The starting design is a 65-residue minibinder with two helices, and it has no reliably predicted position on its target, the methyl-accepting transducer domain of the biofilm dispersion protein BdlA from Pseudomonas aeruginosa. Every structure and outcome here reflects a computational model's reading of the interface, not a measurement at the bench.

Target sequence: ADNAHQAHTLSTETRTVAEHGALIIQSAVEEMLKIANTLDASSLNIGELSQHSQQITSIVNTIREIAEQTNLLALNAAIEAARAGDQGRGFAVVADEVRQLAERTSKSTKEIADMIGRIQTGTRSVIDDMQHSQEQARRGVELANEAGAAILGIRESTHKVVEAVQQFSRTLNADL

Starting binder: GPEEKRRKVEEGKRKIREAHADFIAKLGDIFDDDSLSVEEKKERIRAAHAEYMRRVDEIYAEVLS

Computed backbone of the complex, before any changes:
């Protein structure tokens, strides 16, 4: 009689602990799914950044090409002006000013293209990190579900043990 | 004379810097125009460059005169 009451008390306490554990596991799964959804959204944003970076690179390369063309045209003009002697001296100075401005533009666009290349390397690295994080979240959900199944198994086994103890106790009392 | 030639050269350099600054400003406006495709931006950049070179040629002629 006291053993059957103690078994019921233990069963109730075990069930309460198992139910609390299952709720915690369910909350952990929900949080991991939220992390996966956030990673999906961030992956789309990073993909868009990579595409915009490629578009900027294309435009910057066009500017660099025309700066190089301007530089060459100004250099040729300066050479022809120098061959004209005194009549071309002022022309040569002004043509050299154009050449210097073209060189600054070409250098600046090269520096911008290099910086964009670094951005694209960084975005590729972030995409890789996000892919690993998504796999980690999926594995976390899988592990949480396994833990939940184990908790339910413990609750079921505890119930069966209590039933067995109660049946044994009733059998002993009936023989007395 | 020599002083007038120096003045023409300095004025020519000033005009080149101004034309270049105007060209760079146009490039910035083209970059910022989100209604333009990449190919439309490239075409506008080439057109702005052609106009810049026409101004440069005009300035060359002024210095030579």
């Amino acid at each position: 009689a006291d053993n059957a009451h103690q078994a019921h008390t233990l069963s109730t306490e075990t069930r309460t602990v198992a139910e609390h554990g299952a709720l915690i596991i369910q909350s952990a799964v929900e949080e991991m799914l939220k992390i996966a959804n956030t990673l999906d959204a961030s992956s789309l944003n990073i993909g868009e950044l990579s595409q915009h970076s490629q578009q900027i690179t294309s435009i910057v390369n066009t500017i660099r090409e025309i700066a190089e063309q301007t530089n060459l045209l100004a250099l040729n003009a300066a050479i022809e002006a120098a061959r004209a002697g005194d009549q071309g001296r002022g022309f040569a100075v002004v043509a050299d000013e154009v050449r210097q401005l073209a060189e600054r533009t070409s250098k600046s666009t090269k520096e911008i293209a290099d910086m964009i290349g670094r951005i694209q390397t960084g975005t590729r690295s972030v995409i890789d990190d996000m892919q690993h994080s998504q796999e980690q979240a999926r594995r976390g959900v899988e592990l949480a579900n396994e833990a939940g199944a184990a908790i339910l198994g413990i609750r079921e086994s505890t119930h069966k043990v209590v039933e067995a103890v109660q049946q044994f106790s009733r059998t002993l009392n009936a023989d007395l | 004379g020599p002083e007038e030639k120096r003045r023409k050269v300095e004025e020519g350099k000033r005009k080149i810097r101004e034309a270049h600054a105007d060209f760079i400003a146009k490039l910035g406006d083209i970059f910022d125009d989100d209604s333009l495709s990449v190919e439309e931006k490239k075409e506008r950049i080439r057109a702005a460059h052609a106009e810049y070179m026409r101004r440069v040629d005009e300035i060359y002629a002024e210095v030579l005169s």

Each round edits the best design so far, called the reference, and is judged against it.

## Round 1: H49N/Y52M

The pair H49N/Y52M underperforms the starting design in silico. It replaces two rings on the binder's second helix with a small amide and a flexible thioether. Neither design is placed with confidence, so contacts cannot explain the difference.

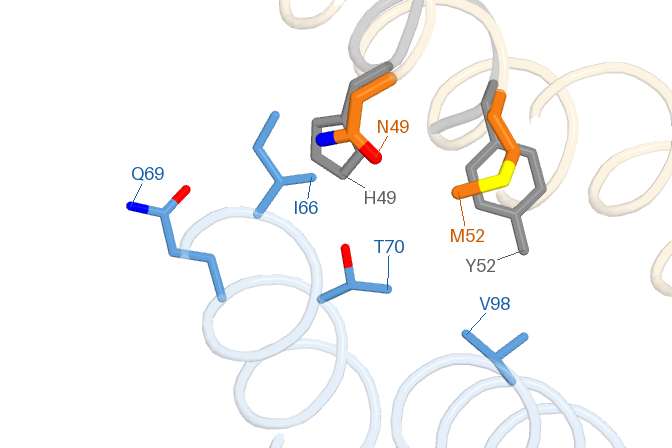
H49N/Y52M near target Ile66, Gln69, Thr70 and Val98, with old side chains in gray, new ones in orange and target residues in blue. Each close-up shows one of several predicted models, with close polar atoms joined by dashes; the text goes by what most predictions agree on, which may be fewer bonds.

## Round 2: I45Y

I45Y, also on the second helix, is predicted to be harmful. A branched aliphatic side chain becomes a larger aromatic one, but the binder's placement stays too uncertain to suggest a cause. The starting design remains the reference.

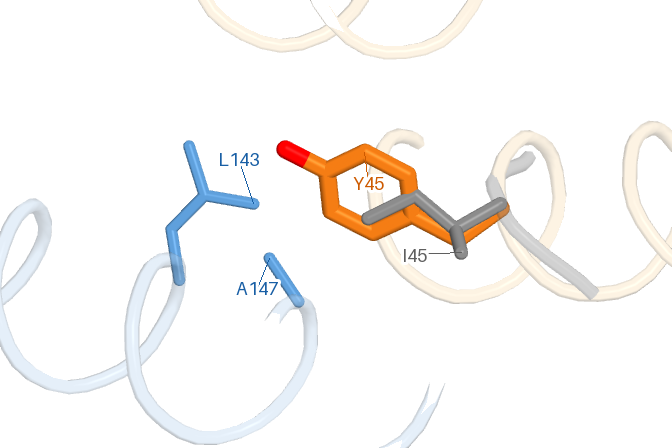
I45Y near target Leu143 and Ala147, with the old binder overlaid on the new pose.

## Round 3: I16V

I16V outperforms the reference by a wide margin in silico and is carried forward. The binder now settles against a helical, largely hydrophobic surface, with Val16 on its first helix resting against target Val98. Valine keeps isoleucine's branching but is one carbon smaller, which may let the helices fit together more closely. Without a reliable earlier pose, that remains an inference.

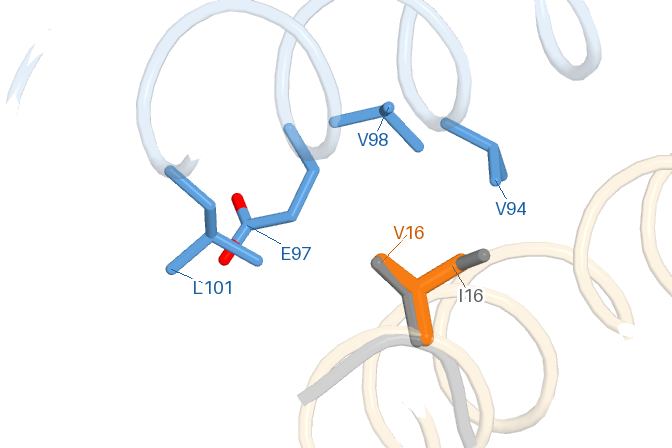
I16V with target Val94, Glu97, Val98 and Leu101.

## Round 4: V63I

V63I is predicted to be harmless but brings no gain, so valine stays. Near the end of the second helix, binder Val63 touches target Gly90 and Val94. Isoleucine keeps those neighbors and also reaches target Phe91, an extra contact that apparently adds little.

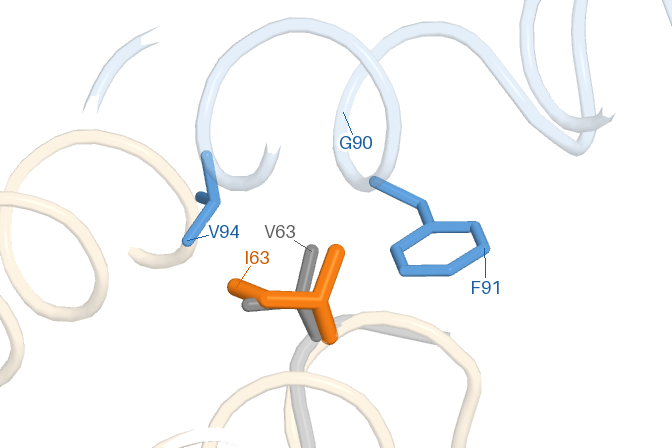
V63I with target Gly90, Phe91 and Val94.

## Round 5: F23V

With F23V, the design badly underperforms in silico. Phe23, on the binder's first helix, lies against target Ile66, and with valine there the binder no longer has a dependable placement. The short side chain probably cannot fill the hydrophobic space that the ring occupies.

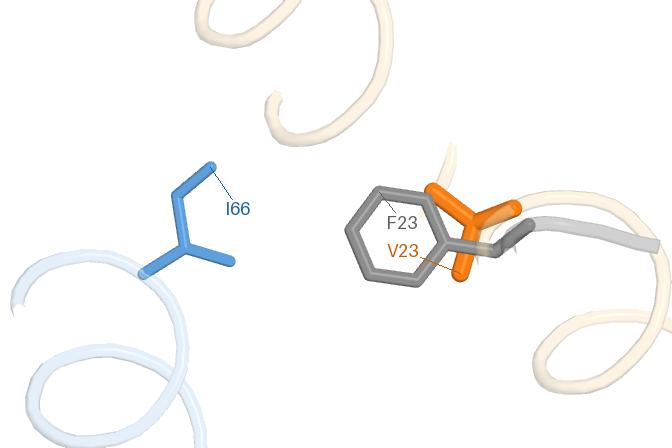
F23V beside target Ile66.

## Round 6: I24S/Y60W

I24S/Y60W is predicted to be very harmful. In the reference, binder Ile24 only grazes target Thr105, while Tyr60 on the second helix nestles among target Phe91, Val94, Ala95 and Val98. After the edits, the pose becomes uncertain. Tryptophan may be too bulky for that patch, or serine may weaken the first helix, and this round cannot separate the two.

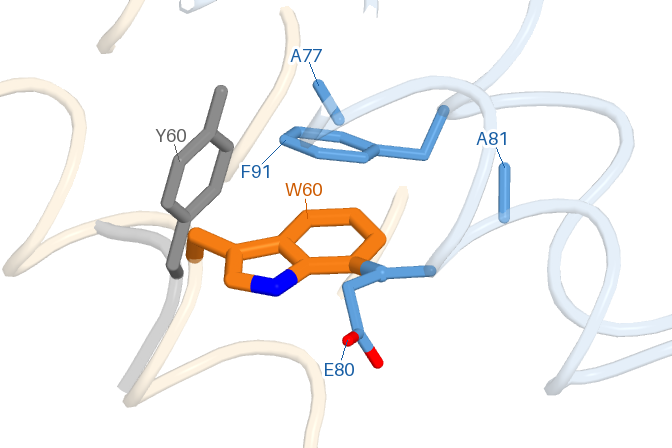
Y60W near target Ala77, Glu80, Ala81 and Phe91, with the old binder overlaid on the new pose.

## Round 7: L27V

L27V performs about as well as the reference in silico and is not adopted. Leucine and valine both reach target Ile63 from the binder's first helix, suggesting that a smaller hydrophobic side chain is enough here.

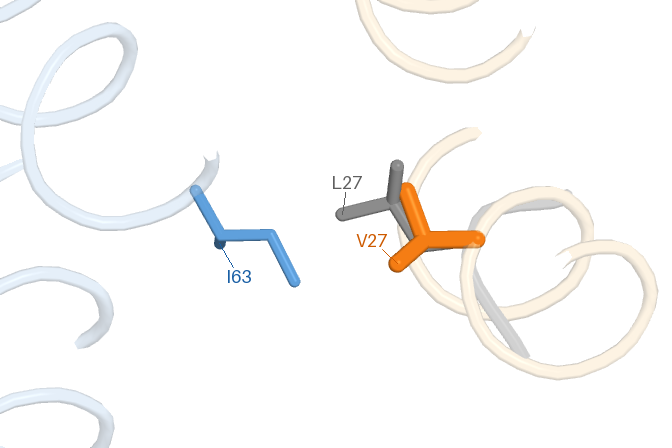
L27V beside target Ile63.

## Round 8: H49W

The prediction for H49W is that it is harmful. Binder His49 leans on target Ile66 and hydrogen-bonds to Thr70. Tryptophan preserves both interactions and extends to target Gln69 and Leu73. The contacts do not explain the setback, but they show that touching more of the target need not improve a design.

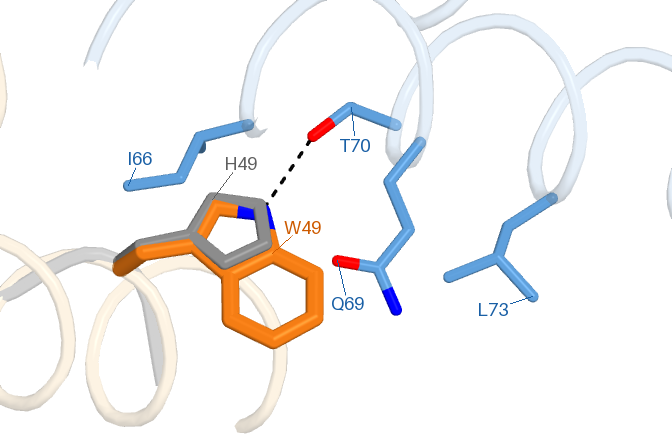
H49W with target Ile66, Gln69, Thr70 and Leu73.

## Round 9: H20W/Y60L

H20W/Y60L underperforms severely in silico. His20, on the binder's first helix, contacts target Leu101 and hydrogen-bonds to Thr105, while binder Tyr60 covers the patch around target Phe91. Enlarging one ring and removing the other leaves no trustworthy pose, and either change could be responsible.

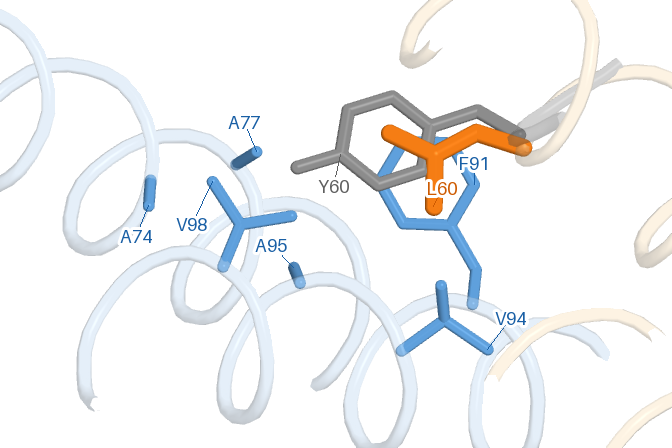
Y60L with target Ala74, Ala77, Phe91, Val94, Ala95 and Val98.

## Round 10: F31M/I59V

F31M/I59V is predicted to be very helpful, and both edits enter the reference. On the binder's first helix, Phe31 touches target Ile56 and Ile59, whereas Met31 touches only the latter. On the second helix, binder position 59 brushes target Val94 before and after the edit, and binder Val63 loses its contact with that residue.

The contacts offer no clear reason for so large a gain. A flexible methionine and a smaller valine might ease the fit, but neither can be credited alone.

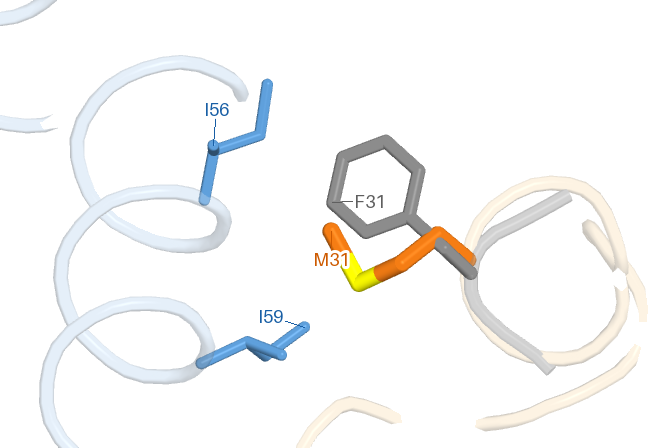
F31M with target Ile56 and Ile59.

## Round 11: L27W/K41I

In silico, L27W/K41I underperforms the new reference. Binder Trp27 keeps leucine's contact with target Ile63 and adds Thr105, while Ile41 on the second helix meets target Ile59 just as lysine does. Nearby, binder Val38 loses touch with target Ile59, hinting that the added bulk or branching shifts the local packing.

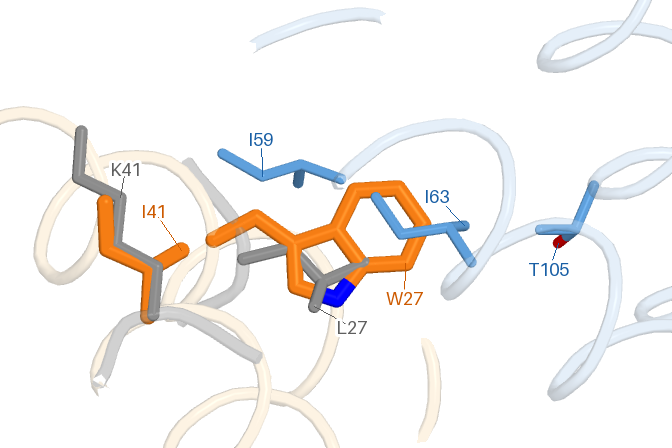
L27W/K41I with target Ile59, Ile63 and Thr105.

## Round 12: Y60R

Y60R is predicted to be highly harmful. In the current reference, binder Tyr60 sits against target Ala77, Phe91, Val94 and Ala95, and changing it alone is enough to make the pose unreliable. This nonpolar patch likely suits an aromatic ring much better than a flexible, charged arginine.

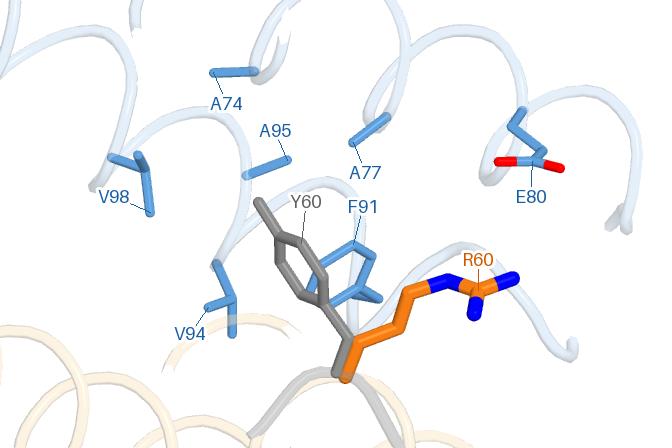
Y60R among target residues including Ala77, Glu80, Phe91, Val94 and Ala95.

## Round 13: H49Y/Y60M

H49Y/Y60M also underperforms by a large margin in silico. The binder loses its well-defined placement, in which His49 bonds to target Thr70 and Tyr60 rests by target Phe91. Methionine is hydrophobic but lacks tyrosine's flat face, which may matter, though the larger ring at binder position 49 could share the blame.

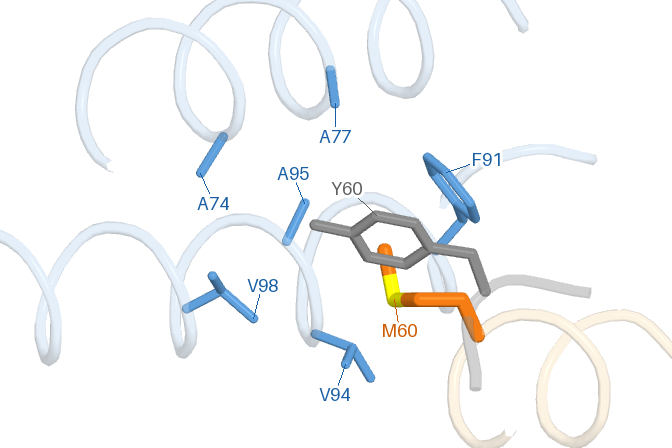
Y60M with target Ala74, Ala77, Phe91, Val94, Ala95 and Val98.

## Round 14: H20F

H20F comes out as harmless in the prediction, leaving the reference unchanged. Phenylalanine keeps the contact with target Leu101 but cannot hydrogen-bond to Thr105, and elsewhere binder Met53 gains a contact with target Thr70. The histidine's hydrogen bond seems dispensable, at least when a similarly sized ring maintains the packing.

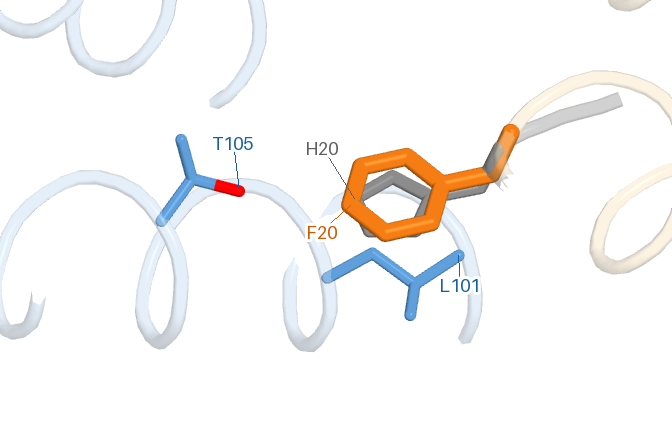
H20F with target Leu101 and Thr105.

## Round 15: Y52L

Y52L is predicted to be strongly harmful. Binder Tyr52 only skims target Thr70, Val98 and Leu101, and leucine makes no consistent target contact at all. A new salt bridge between binder Arg46 and target Glu65 does not rescue the design. Such light contacts hardly explain the size of the loss, so the ring may also fill space or brace neighboring binder side chains.

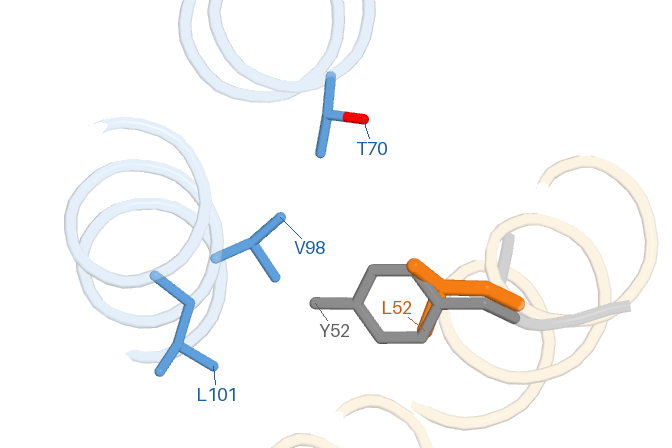
Y52L with target Thr70, Val98 and Leu101.

## Round 16: H20W/Y60I

The H20W/Y60I design greatly underperforms in silico. Its placement is too uncertain to say what replaces binder His20's contacts with target Leu101 and Thr105, or binder Tyr60's around target Phe91. Isoleucine may be a poor substitute for a ring, but as in round 9, the accompanying tryptophan clouds the interpretation.

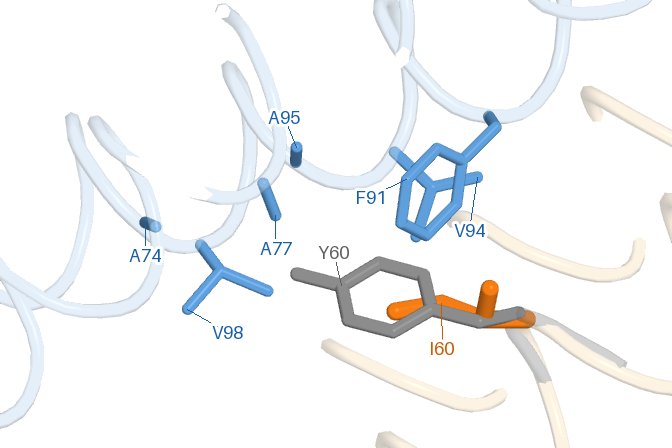
Y60I with target Ala74, Ala77, Phe91, Val94, Ala95 and Val98.

## Round 17: V9S

V9S slightly outperforms the reference in silico and is kept. Early in the binder's first helix, serine lies against target Gly90 and Val93 just as valine does, while binder Met53 picks up a contact with target Thr70. A small polar side chain may suit this end of the interface. The Met53 contact is a doubtful explanation, since it also appears in round 14 without a benefit.

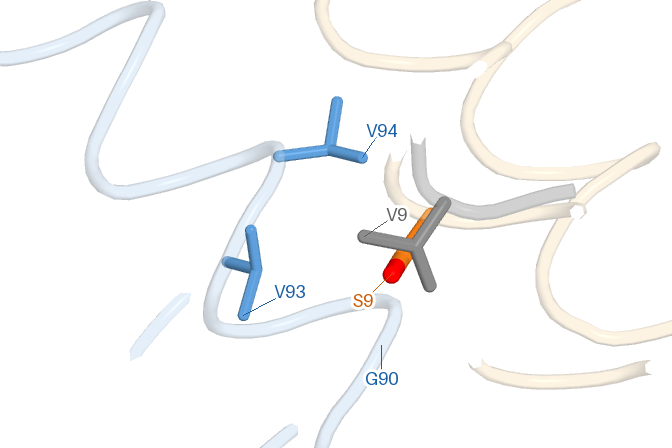
V9S with target Gly90, Val93 and Val94.

## Round 18: M31F/Y60K

Together, M31F/Y60K are predicted to be very harmful. The first edit restores phenylalanine where methionine meets target Ile59, the second puts a charge where tyrosine meets the nonpolar patch around target Phe91, and the pose becomes unreliable. Lysine is a plausible culprit given Y60R, although the reversal at binder position 31 may contribute.

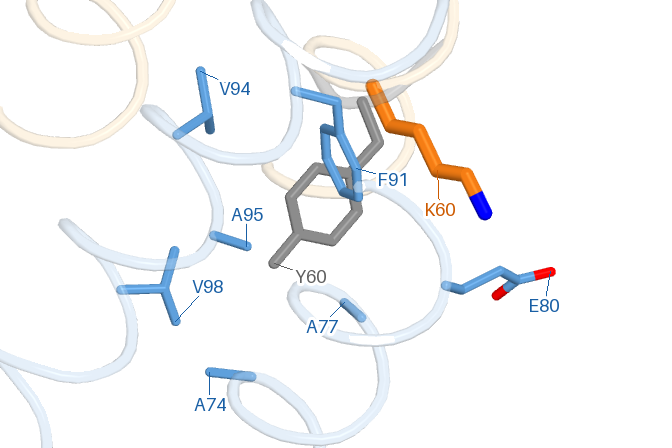
Y60K among target residues including Ala77, Glu80, Phe91, Val94 and Ala95.

## Round 19: K41M/H49L

K41M/H49L underperforms heavily in silico. In the reference, binder Lys41 lies along target Ile59, and binder His49 engages target Ile66 and Thr70. Making both nonpolar leaves the binder without a settled position. Leucine cannot form the hydrogen bond to target Thr70, which could matter, but its effect is not separated from the methionine's.

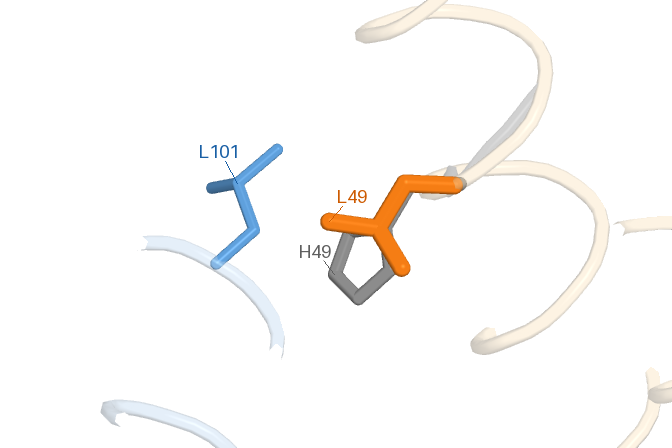
H49L near target Leu101, with the old binder overlaid on the new pose.

## The resulting design

The best design is the one from round 17, carrying V9S/I16V/F31M/I59V. It far outperforms the start in silico, and its interface is predicted with moderate confidence.

Final binder: GPEEKRRKSEEGKRKVREAHADFIAKLGDIMDDDSLSVEEKKERIRAAHAEYMRRVDEVYAEVLS

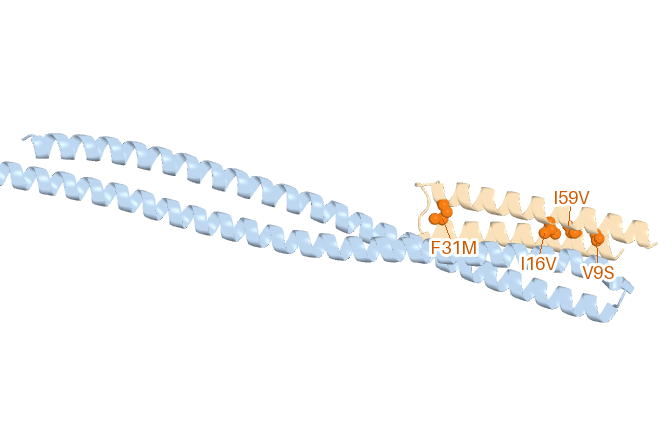
The whole final complex, with the target in pale blue, the binder in pale orange and the side chains changed by V9S/I16V/F31M/I59V as orange spheres.

## What this target wants

The predictions favor a mostly hydrophobic binder face spanning two helical stretches of the target, Gln55 to Ala77 and Gly90 to Thr105. Aromatic side chains appear central: binder Tyr60 against target Ala77, Phe91, Val94 and Ala95, binder Phe23 against target Ile66, and binder Tyr52 despite its light contacts. At each, a lone non-aromatic replacement is predicted to be very harmful.

Around those rings, modest size is favored. The clearest case is binder Val16 against target Val98. Binder Met31 and Val59 help as a pair, and Ser9 helps slightly. Binder positions 27 and 63 tolerate the similar aliphatic side chains tried there.

Among polar contacts, the predictions favor keeping binder His49, which bonds to target Thr70, while binder position 20 accepts histidine or phenylalanine against target Leu101. The final model also has a salt bridge from binder Arg17 to target Glu97 and a hydrogen bond from binder Lys42 to target Ser58, though no round tests them.

The predictions argue against shrinking the central aromatics, putting a positive charge at binder position 60, or adding bulk merely to reach more of the target. Every design that introduces a tryptophan underperforms in silico, although only H49W tests one on its own.